Interviewer: A phenylalanine near the start of a short helix stands at the centre of this site, with three more close by. The target is a bacterial radical SAM protein: MKSYLPEIRKTLKLIDVIEKKYNIKPNNDVDEPLLYCGVADTDLIARLAVEVEEYFGKPYKPAGEGAFFKNFFDKFVREVGGTRKEQTLYRKPICDQACMYCAFWPWGSKPVKTSVRIGLVCYGADEREFFARELKGEF

The starting design is a helical minibinder of 76 residues: SIRLALRQLEASIKAFIAEMRRDGASDYALGLAEQLRDDLLLVIARDDLSDEERTDAYNKYSSGFEAFKALYRAQQ

The two are predicted to dock like this:
């Protein structure tokens, strides 16, 4: 598991870059060890997506695509906490038991603000505990 | 027609949701069923799909609905 830390940390440097470049306001009230949450102006999300897609590739679930089949059948999507039609979800496998993700959650039906979430999903408790300890304070 | 079949499938999902509500189904189960219906309505609303694409959607949503019903019934 230690061999995957450099790749995860490379992705975490994306957070520093986009936060400054797109004036993302971090939500420090969220106390989850493997999750970064910030708030961006919705009109900047298209430009932000270009940066995100350089690492993550094309969306795993693009905004506007239906969410039922991913929510019902997809383990990764369930571990992220589900998705909605209006949300964008990116996935990058790290190893068999862990994926990095990025999600855009627009606020309301005509959004001015969008939540930006970048996190590490772990399918096993041992992996989650290991990465939470090793990456403490780095999200 | 395939368009009619899609509308009939949507009606079947709507009827099943009503049955679930009468049965006192959980918010989680109802949320999934509503999501299935809403996603299908998006497909029905599109004017730019070929008959093949509509048939593929019908098969996908019909199979998804059967899988959903089976899981829901097993948990009752």
């Amino acid at each position: 598991m230690k061999s995957y830390l450099p790749e995860i940390r490379k992705t975490l440097k994306l957070i520093d870059v986009i936060e400054k470049k797109y004036n993302i306001k971090p939500n420090n009230d969220v106390d989850e060890p493997l999750l970064y949450c910030g708030v961006a102006d919705t009109d900047l999300i298209a430009r932000l997506a270009v940066e995100v897609e350089e690492y993550f590739g094309k969306p795993y679930k693009p905004a506007g695509e239906g969410a039922f089949f991913k929510n019902f059948f997809d383990k990764f999507v369930r571990e992220v906490g589900g998705t909605r039609k209006e949300q964008t979800l990116y996935r990058k496998p790290i190893c068999d038991q862990a994926c990095m993700y990025c999600a855009f959650w627009p606020w309301g039906s005509k959004p001015v603000k969008t939540s930006v979430r970048i996190g590490l999903v772990c399918y096993g408790a041992d992996e989650r505990e290991f990465f939470a300890r090793e990456l403490k304070g780095e999200f | 027609s395939i368009r009619l079949a899609l509308r009939q499938l949507e009606a079947s999902i709507k009827a099943f949701i009503a049955e679930m509500r009468r049965d006192g189904a959980s918010d989680y189960a109802l949320g999934l069923a509503e999501q299935l219906r809403d996603d299908l309505l998006l497909v029905i609303a599109r004017d730019d799909l070929s008959d093949e694409e509509r048939t593929d959607a019908y098969n996908k949503y019909s199979s998804g609905f059967e899988a959903f019903k089976a899981l829901y019934r097993a948990q009752q």

What kind of evidence do we have?

Designer: All structures and outcomes here are computed predictions, with nothing measured in an experiment.

Interviewer: The first trial makes two binder edits, Q35W in helix 2 and Y61M in helix 3. What happens?

Designer: Q35 lies against target A67 and F68 and hydrogen-bonds to target N71, while Y61 rests on target F69. The variant ranks far worse than the start and has no reliable pose. Tryptophan may be too bulky here, but either edit could be responsible.

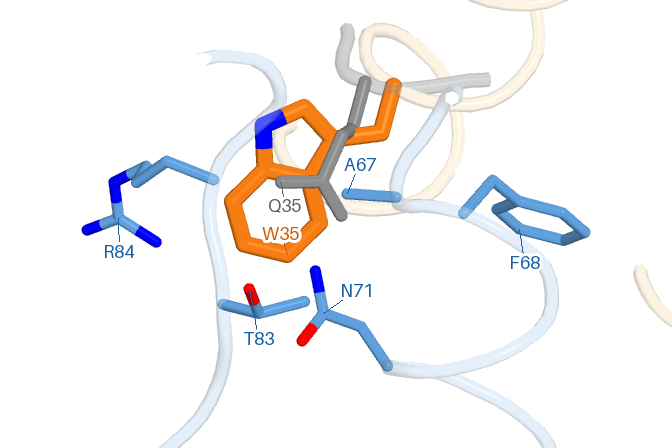
Q35W beside target A67, F68 and N71, with the old side chain gray, the new one orange and target residues blue. Dashes in these pictures mark polar contacts in a single prediction; a bond that most other predictions lack is treated as absent in the text.

Interviewer: And Q35D with Y61F, at those same positions?

Designer: Predicted binding is about unchanged, so the start stays. D35 keeps target F68 and the bond to N71 but leaves A67, and F61 still meets target F69. Binder L32 shifts from target F68 to N71. The tyrosine hydroxyl seems dispensable.

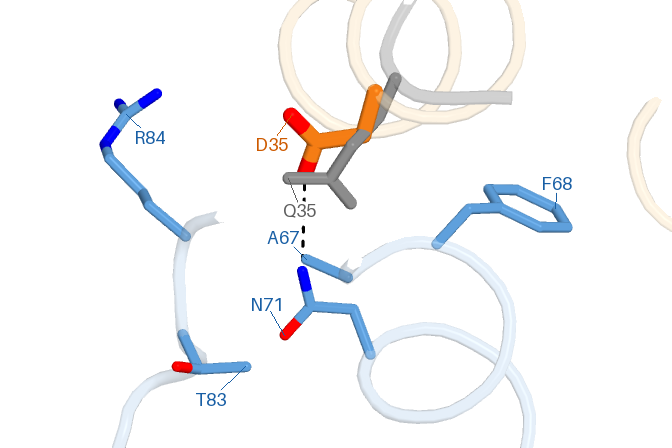
Q35D beside target A67, F68 and N71.

Interviewer: What about L36V with L42Q, both in helix 2?

Designer: L36 touches target F68, and L42 touches target K85. This is a large predicted loss, with no dependable placement. Valine is shorter and suits helices less well, which may contribute.

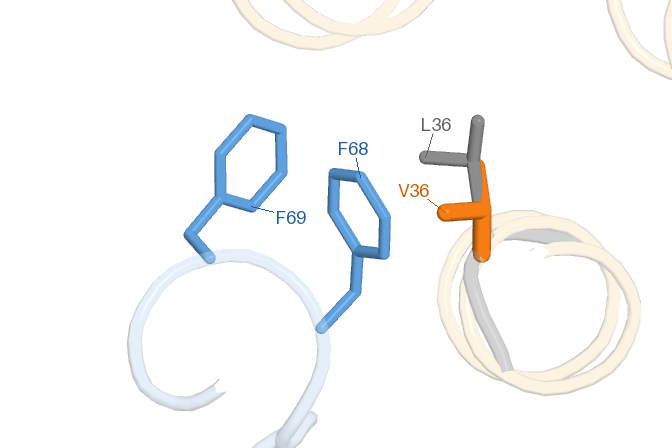
L36V near target F68 and F69, overlaid on the earlier pose.

Interviewer: What does L71W do?

Designer: L71, in helix 3, sits against target F72. Predicted binding is far stronger, and this becomes the running best. W71 meets the same ring, while binder L32 eases off target F68. The broad indole probably covers F72 more fully than leucine can.

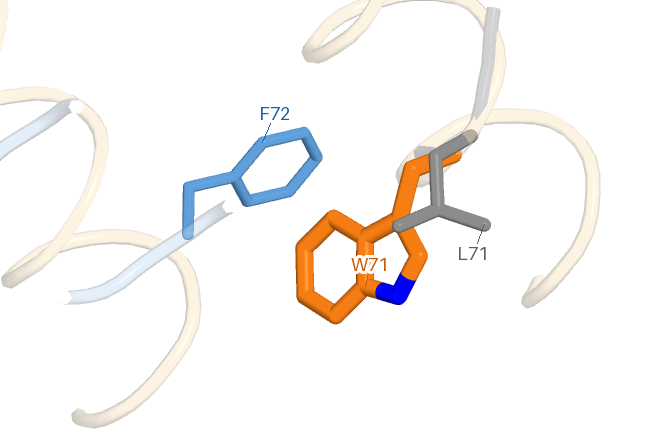
L71W beside target F72.

Interviewer: With W71 carried forward, how does Q35E fare?

Designer: It replaces the glutamine touching target A67, F68 and N71, and ranks about level, so it is not kept. Glutamate preserves those contacts, hydrogen bond included, which suggests that an acceptor oxygen serves with or without a charge.

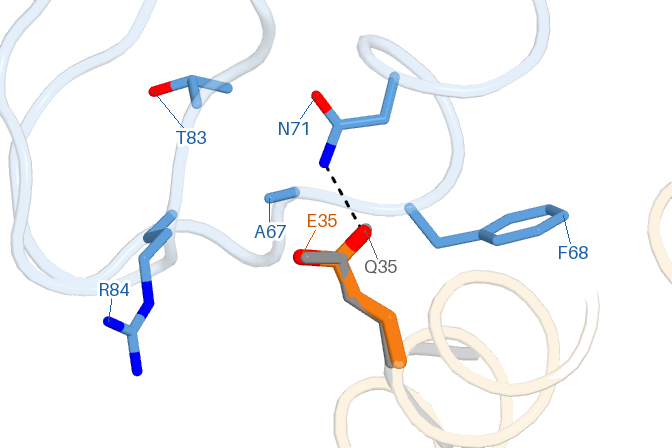
Q35E beside target A67, F68 and N71.

Interviewer: And L36F with L42F?

Designer: Exchanging the leucines on target F68 and K85 gives a far poorer predicted binder. Its position is uncertain, so contacts cannot explain why, though a rigid ring might crowd either spot.

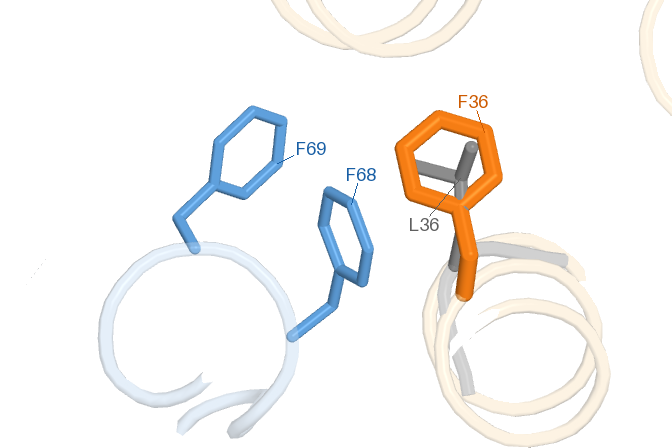
L36F near target F68 and F69.

Interviewer: What comes of Q35M with D39A?

Designer: Q35 bonds to target N71. D39, a turn along helix 2, touches target G66 and hydrogen-bonds to the backbone of target A67 and F68. The pair ranks far worse, without a credible pose. Aspartate probably caps the exposed amides where the target helix begins, which alanine cannot do, but the methionine may also cost something.

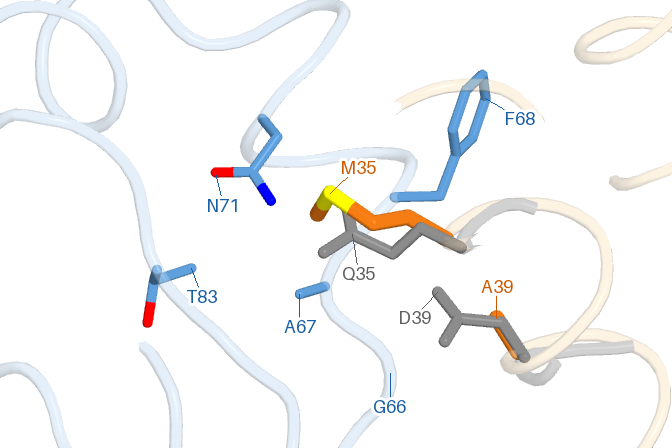
Q35M and D39A near target G66, A67, F68 and N71, overlaid on the earlier pose.

Interviewer: How about A67V with F68L, in the binder's helix 3?

Designer: Binder A67 touches target F73, and binder F68 lies against target F68 and F72. Predicted binding is far weaker. V67 adds target F72, while L68 loses it and keeps target F68. Either crowding by valine or the missing ring could disturb this aromatic cluster.

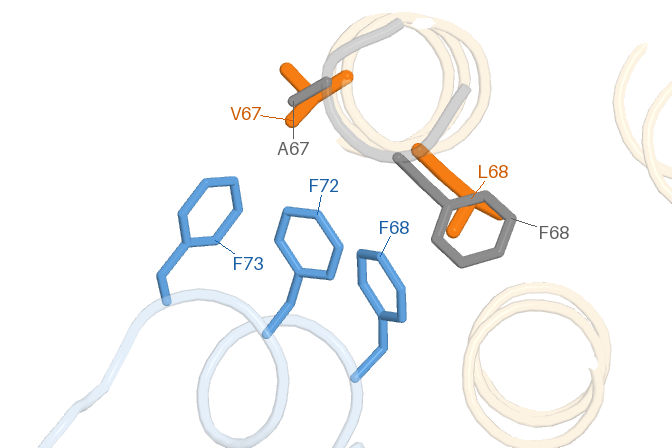
Binder A67V and F68L beside target F68, F72 and F73.

Interviewer: What does L32Y change?

Designer: L32, in helix 2, only grazes target F68, N71 and F72. The ranking hardly moves, and leucine stays. Tyrosine settles against all three, so extra contact apparently need not bring a predicted gain.

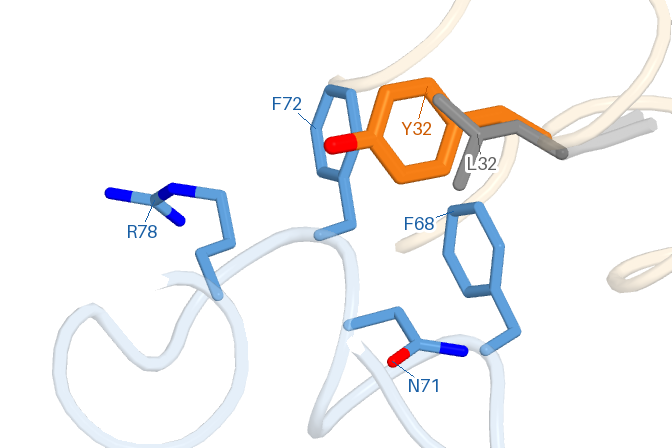
L32Y beside target F68, N71 and F72.

Interviewer: And binder F68S?

Designer: That removes the ring lying on target F68 and F72, and it ranks worse. Serine scarcely reaches either, probably leaving their nonpolar surfaces uncovered.

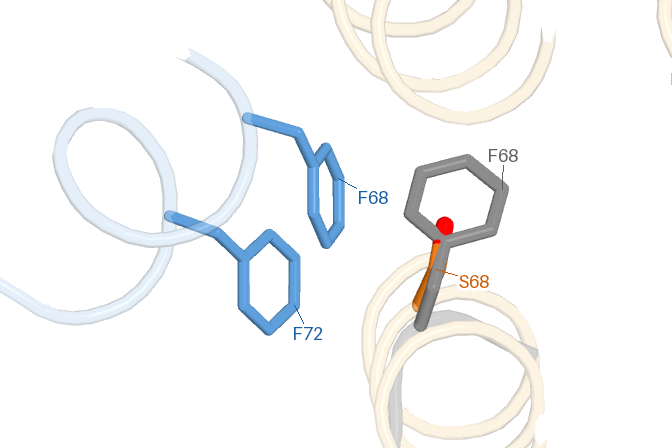
Binder F68S beside target F68 and F72.

Interviewer: What happens with G64M?

Designer: Binder G64, in helix 3, just brushes target F68 and F69. The predicted loss is large, and no trustworthy pose emerges. Glycine likely leaves room for those rings that methionine would occupy.

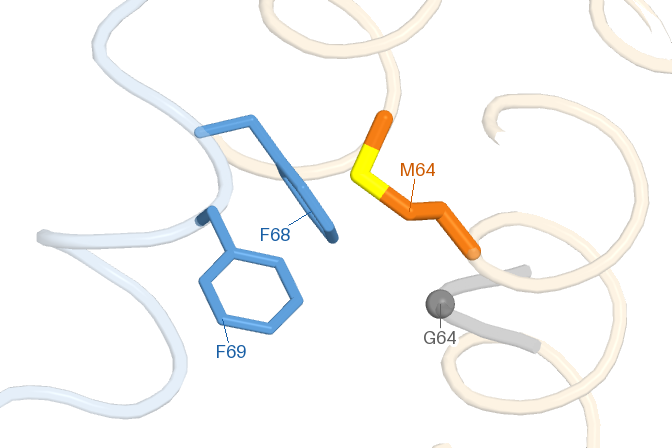
G64M near target F68 and F69.

Interviewer: How does D39Y with Y61N compare?

Designer: D39 holds the backbone of target A67 and F68, and Y61 leans on target F69. The variant is a far poorer predicted binder. Y39 touches target G66 and F69 without the backbone bonds, while N61 still reaches F69. Losing those bonds is a plausible cause, though the edits are not separated.

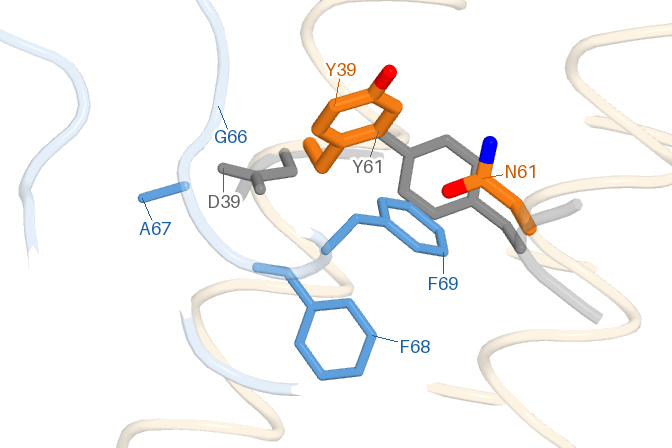
D39Y and Y61N beside target G66, A67, F68 and F69.

Interviewer: And Q35A with D39R?

Designer: These replace the side chains bonding to target N71 and the nearby backbone. Predicted binding is much weaker, with no settled placement. Alanine cannot make the bond to N71, and arginine should be a poor partner for backbone amides.

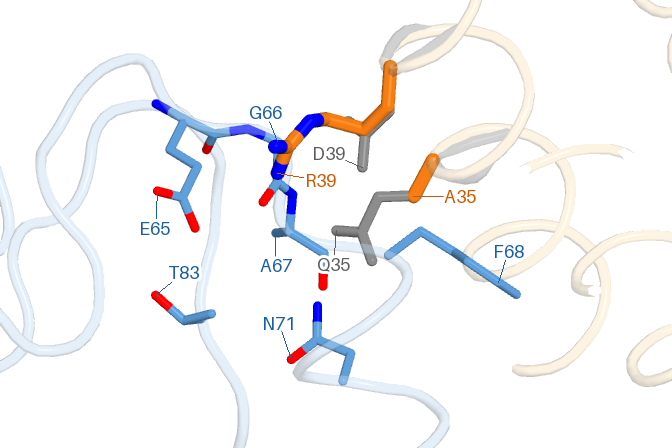
Q35A and D39R near target G66, A67, F68 and N71, overlaid on the earlier pose.

Interviewer: What about Y61R alone?

Designer: Y61 rests on target F69. The edit ranks about the same and is not carried forward. Arginine keeps that contact, perhaps through its long aliphatic stem, so a ring seems optional. Binder L32 also picks up target N71, and D39 now presses against target F68.

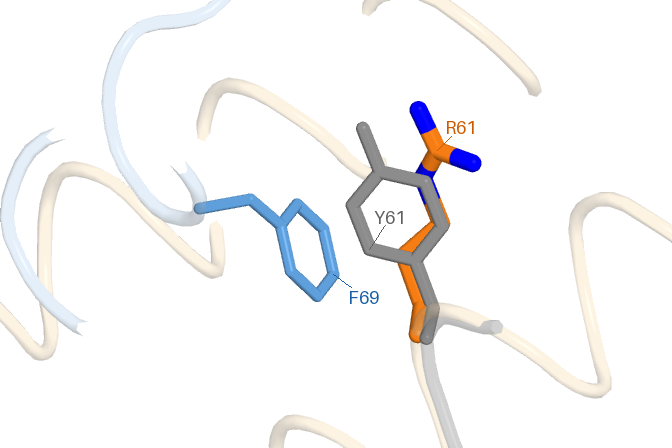
Y61R beside target F69.

Interviewer: How does Q35L with L36A do?

Designer: Both original residues touch target F68, and Q35 also bonds to N71. The result is a predicted loss. L35 lies against target A67, F68 and N71 with no hydrogen bond, and A36 still touches F68. The missing bond, the smaller side chain at 36, or both may account for it.

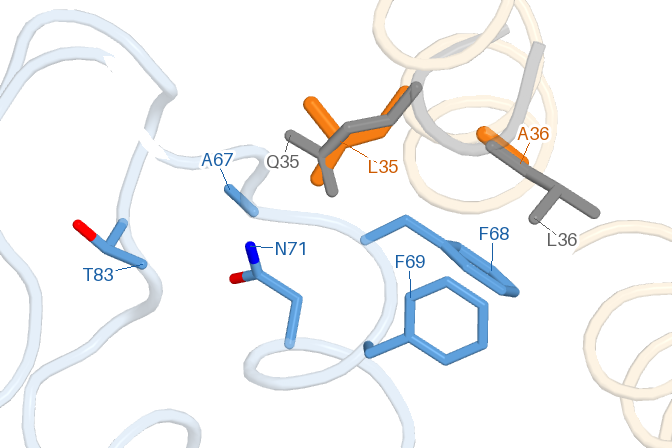
Q35L and L36A beside target A67, F68 and N71.

Interviewer: And Q35L with D39M?

Designer: Q35 and D39 supply the hydrogen bonds to target N71 and the backbone. This ranks far worse, and the binder cannot be placed reliably. Since L35 keeps a pose in the previous trial, suspicion falls on losing the aspartate, alone or in combination.

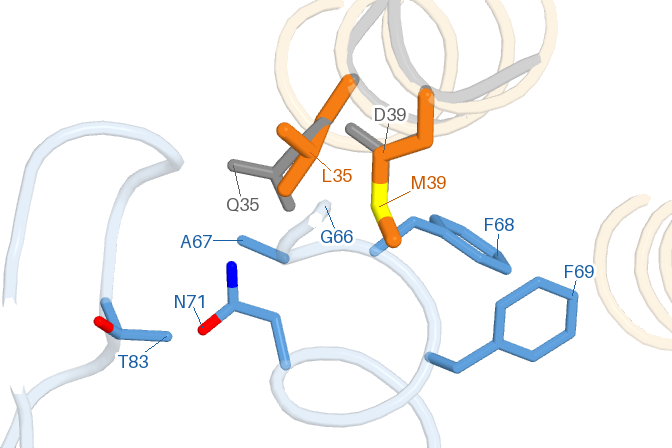
Q35L and D39M near target G66, A67, F68 and N71, overlaid on the earlier pose.

Interviewer: What about L42D with Y61F?

Designer: L42 lies against K85, in a target loop, and Y61 against target F69. The pair ranks better and becomes the running best. D42 forms a salt bridge with K85, F61 stays on F69, and binder L32 gains target N71. Pairing the lysine's charge is the likelier reason, although neither edit is tried alone.

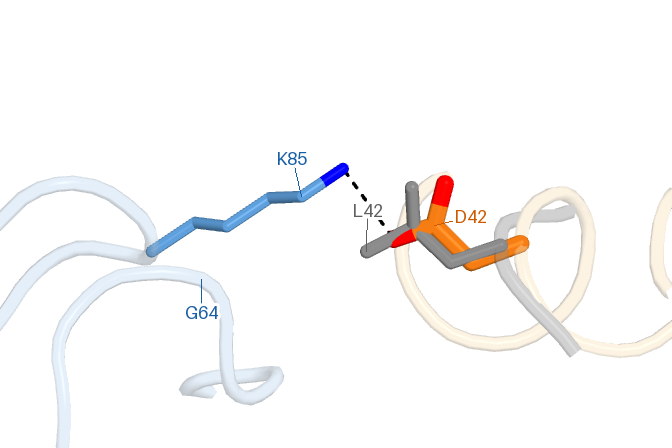
L42D beside target G64 and K85.

Interviewer: Which design is best overall?

Designer: The one carrying L42D, Y61F and L71W, which ranks far better than the start and has a confidently predicted interface: SIRLALRQLEASIKAFIAEMRRDGASDYALGLAEQLRDDLLDVIARDDLSDEERTDAYNKFSSGFEAFKAWYRAQQ

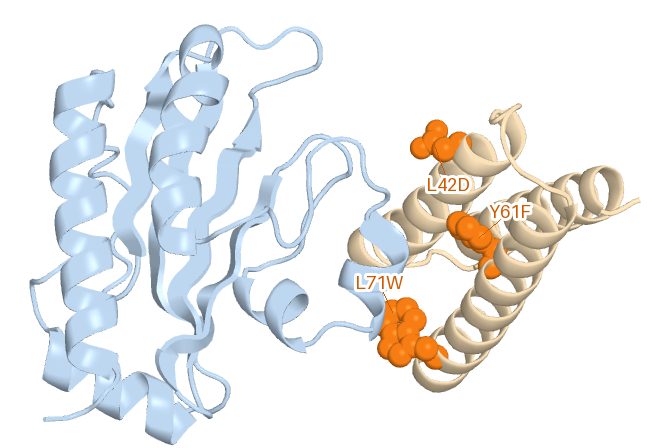
The final complex, with the target pale blue, the binder pale orange and the side chains changed by L42D, Y61F and L71W as orange spheres.

Interviewer: So what does this target want from a binder?

Designer: The predictions favor nonpolar cover for its phenylalanines. The clearest cases are binder W71 on target F72 and binder F68 on target F68 and F72. Binder L36 on target F68, K60 and F61 on target F69, and a small A67 on target F73 complete the cover, with G64 apparently leaving room.

Beside that patch, they favor polar partners: aspartate at binder 39 for the target backbone, a hydrogen-bond acceptor at 35 for target N71, and aspartate at 42 for target K85, though this rests mostly on paired edits. Binder positions 32 and 61 tolerate some variety. The predictions argue against bulk at 64, removing the ring at 68 and, less certainly, resizing L36 or giving up the hydrogen bonds at 35 and 39.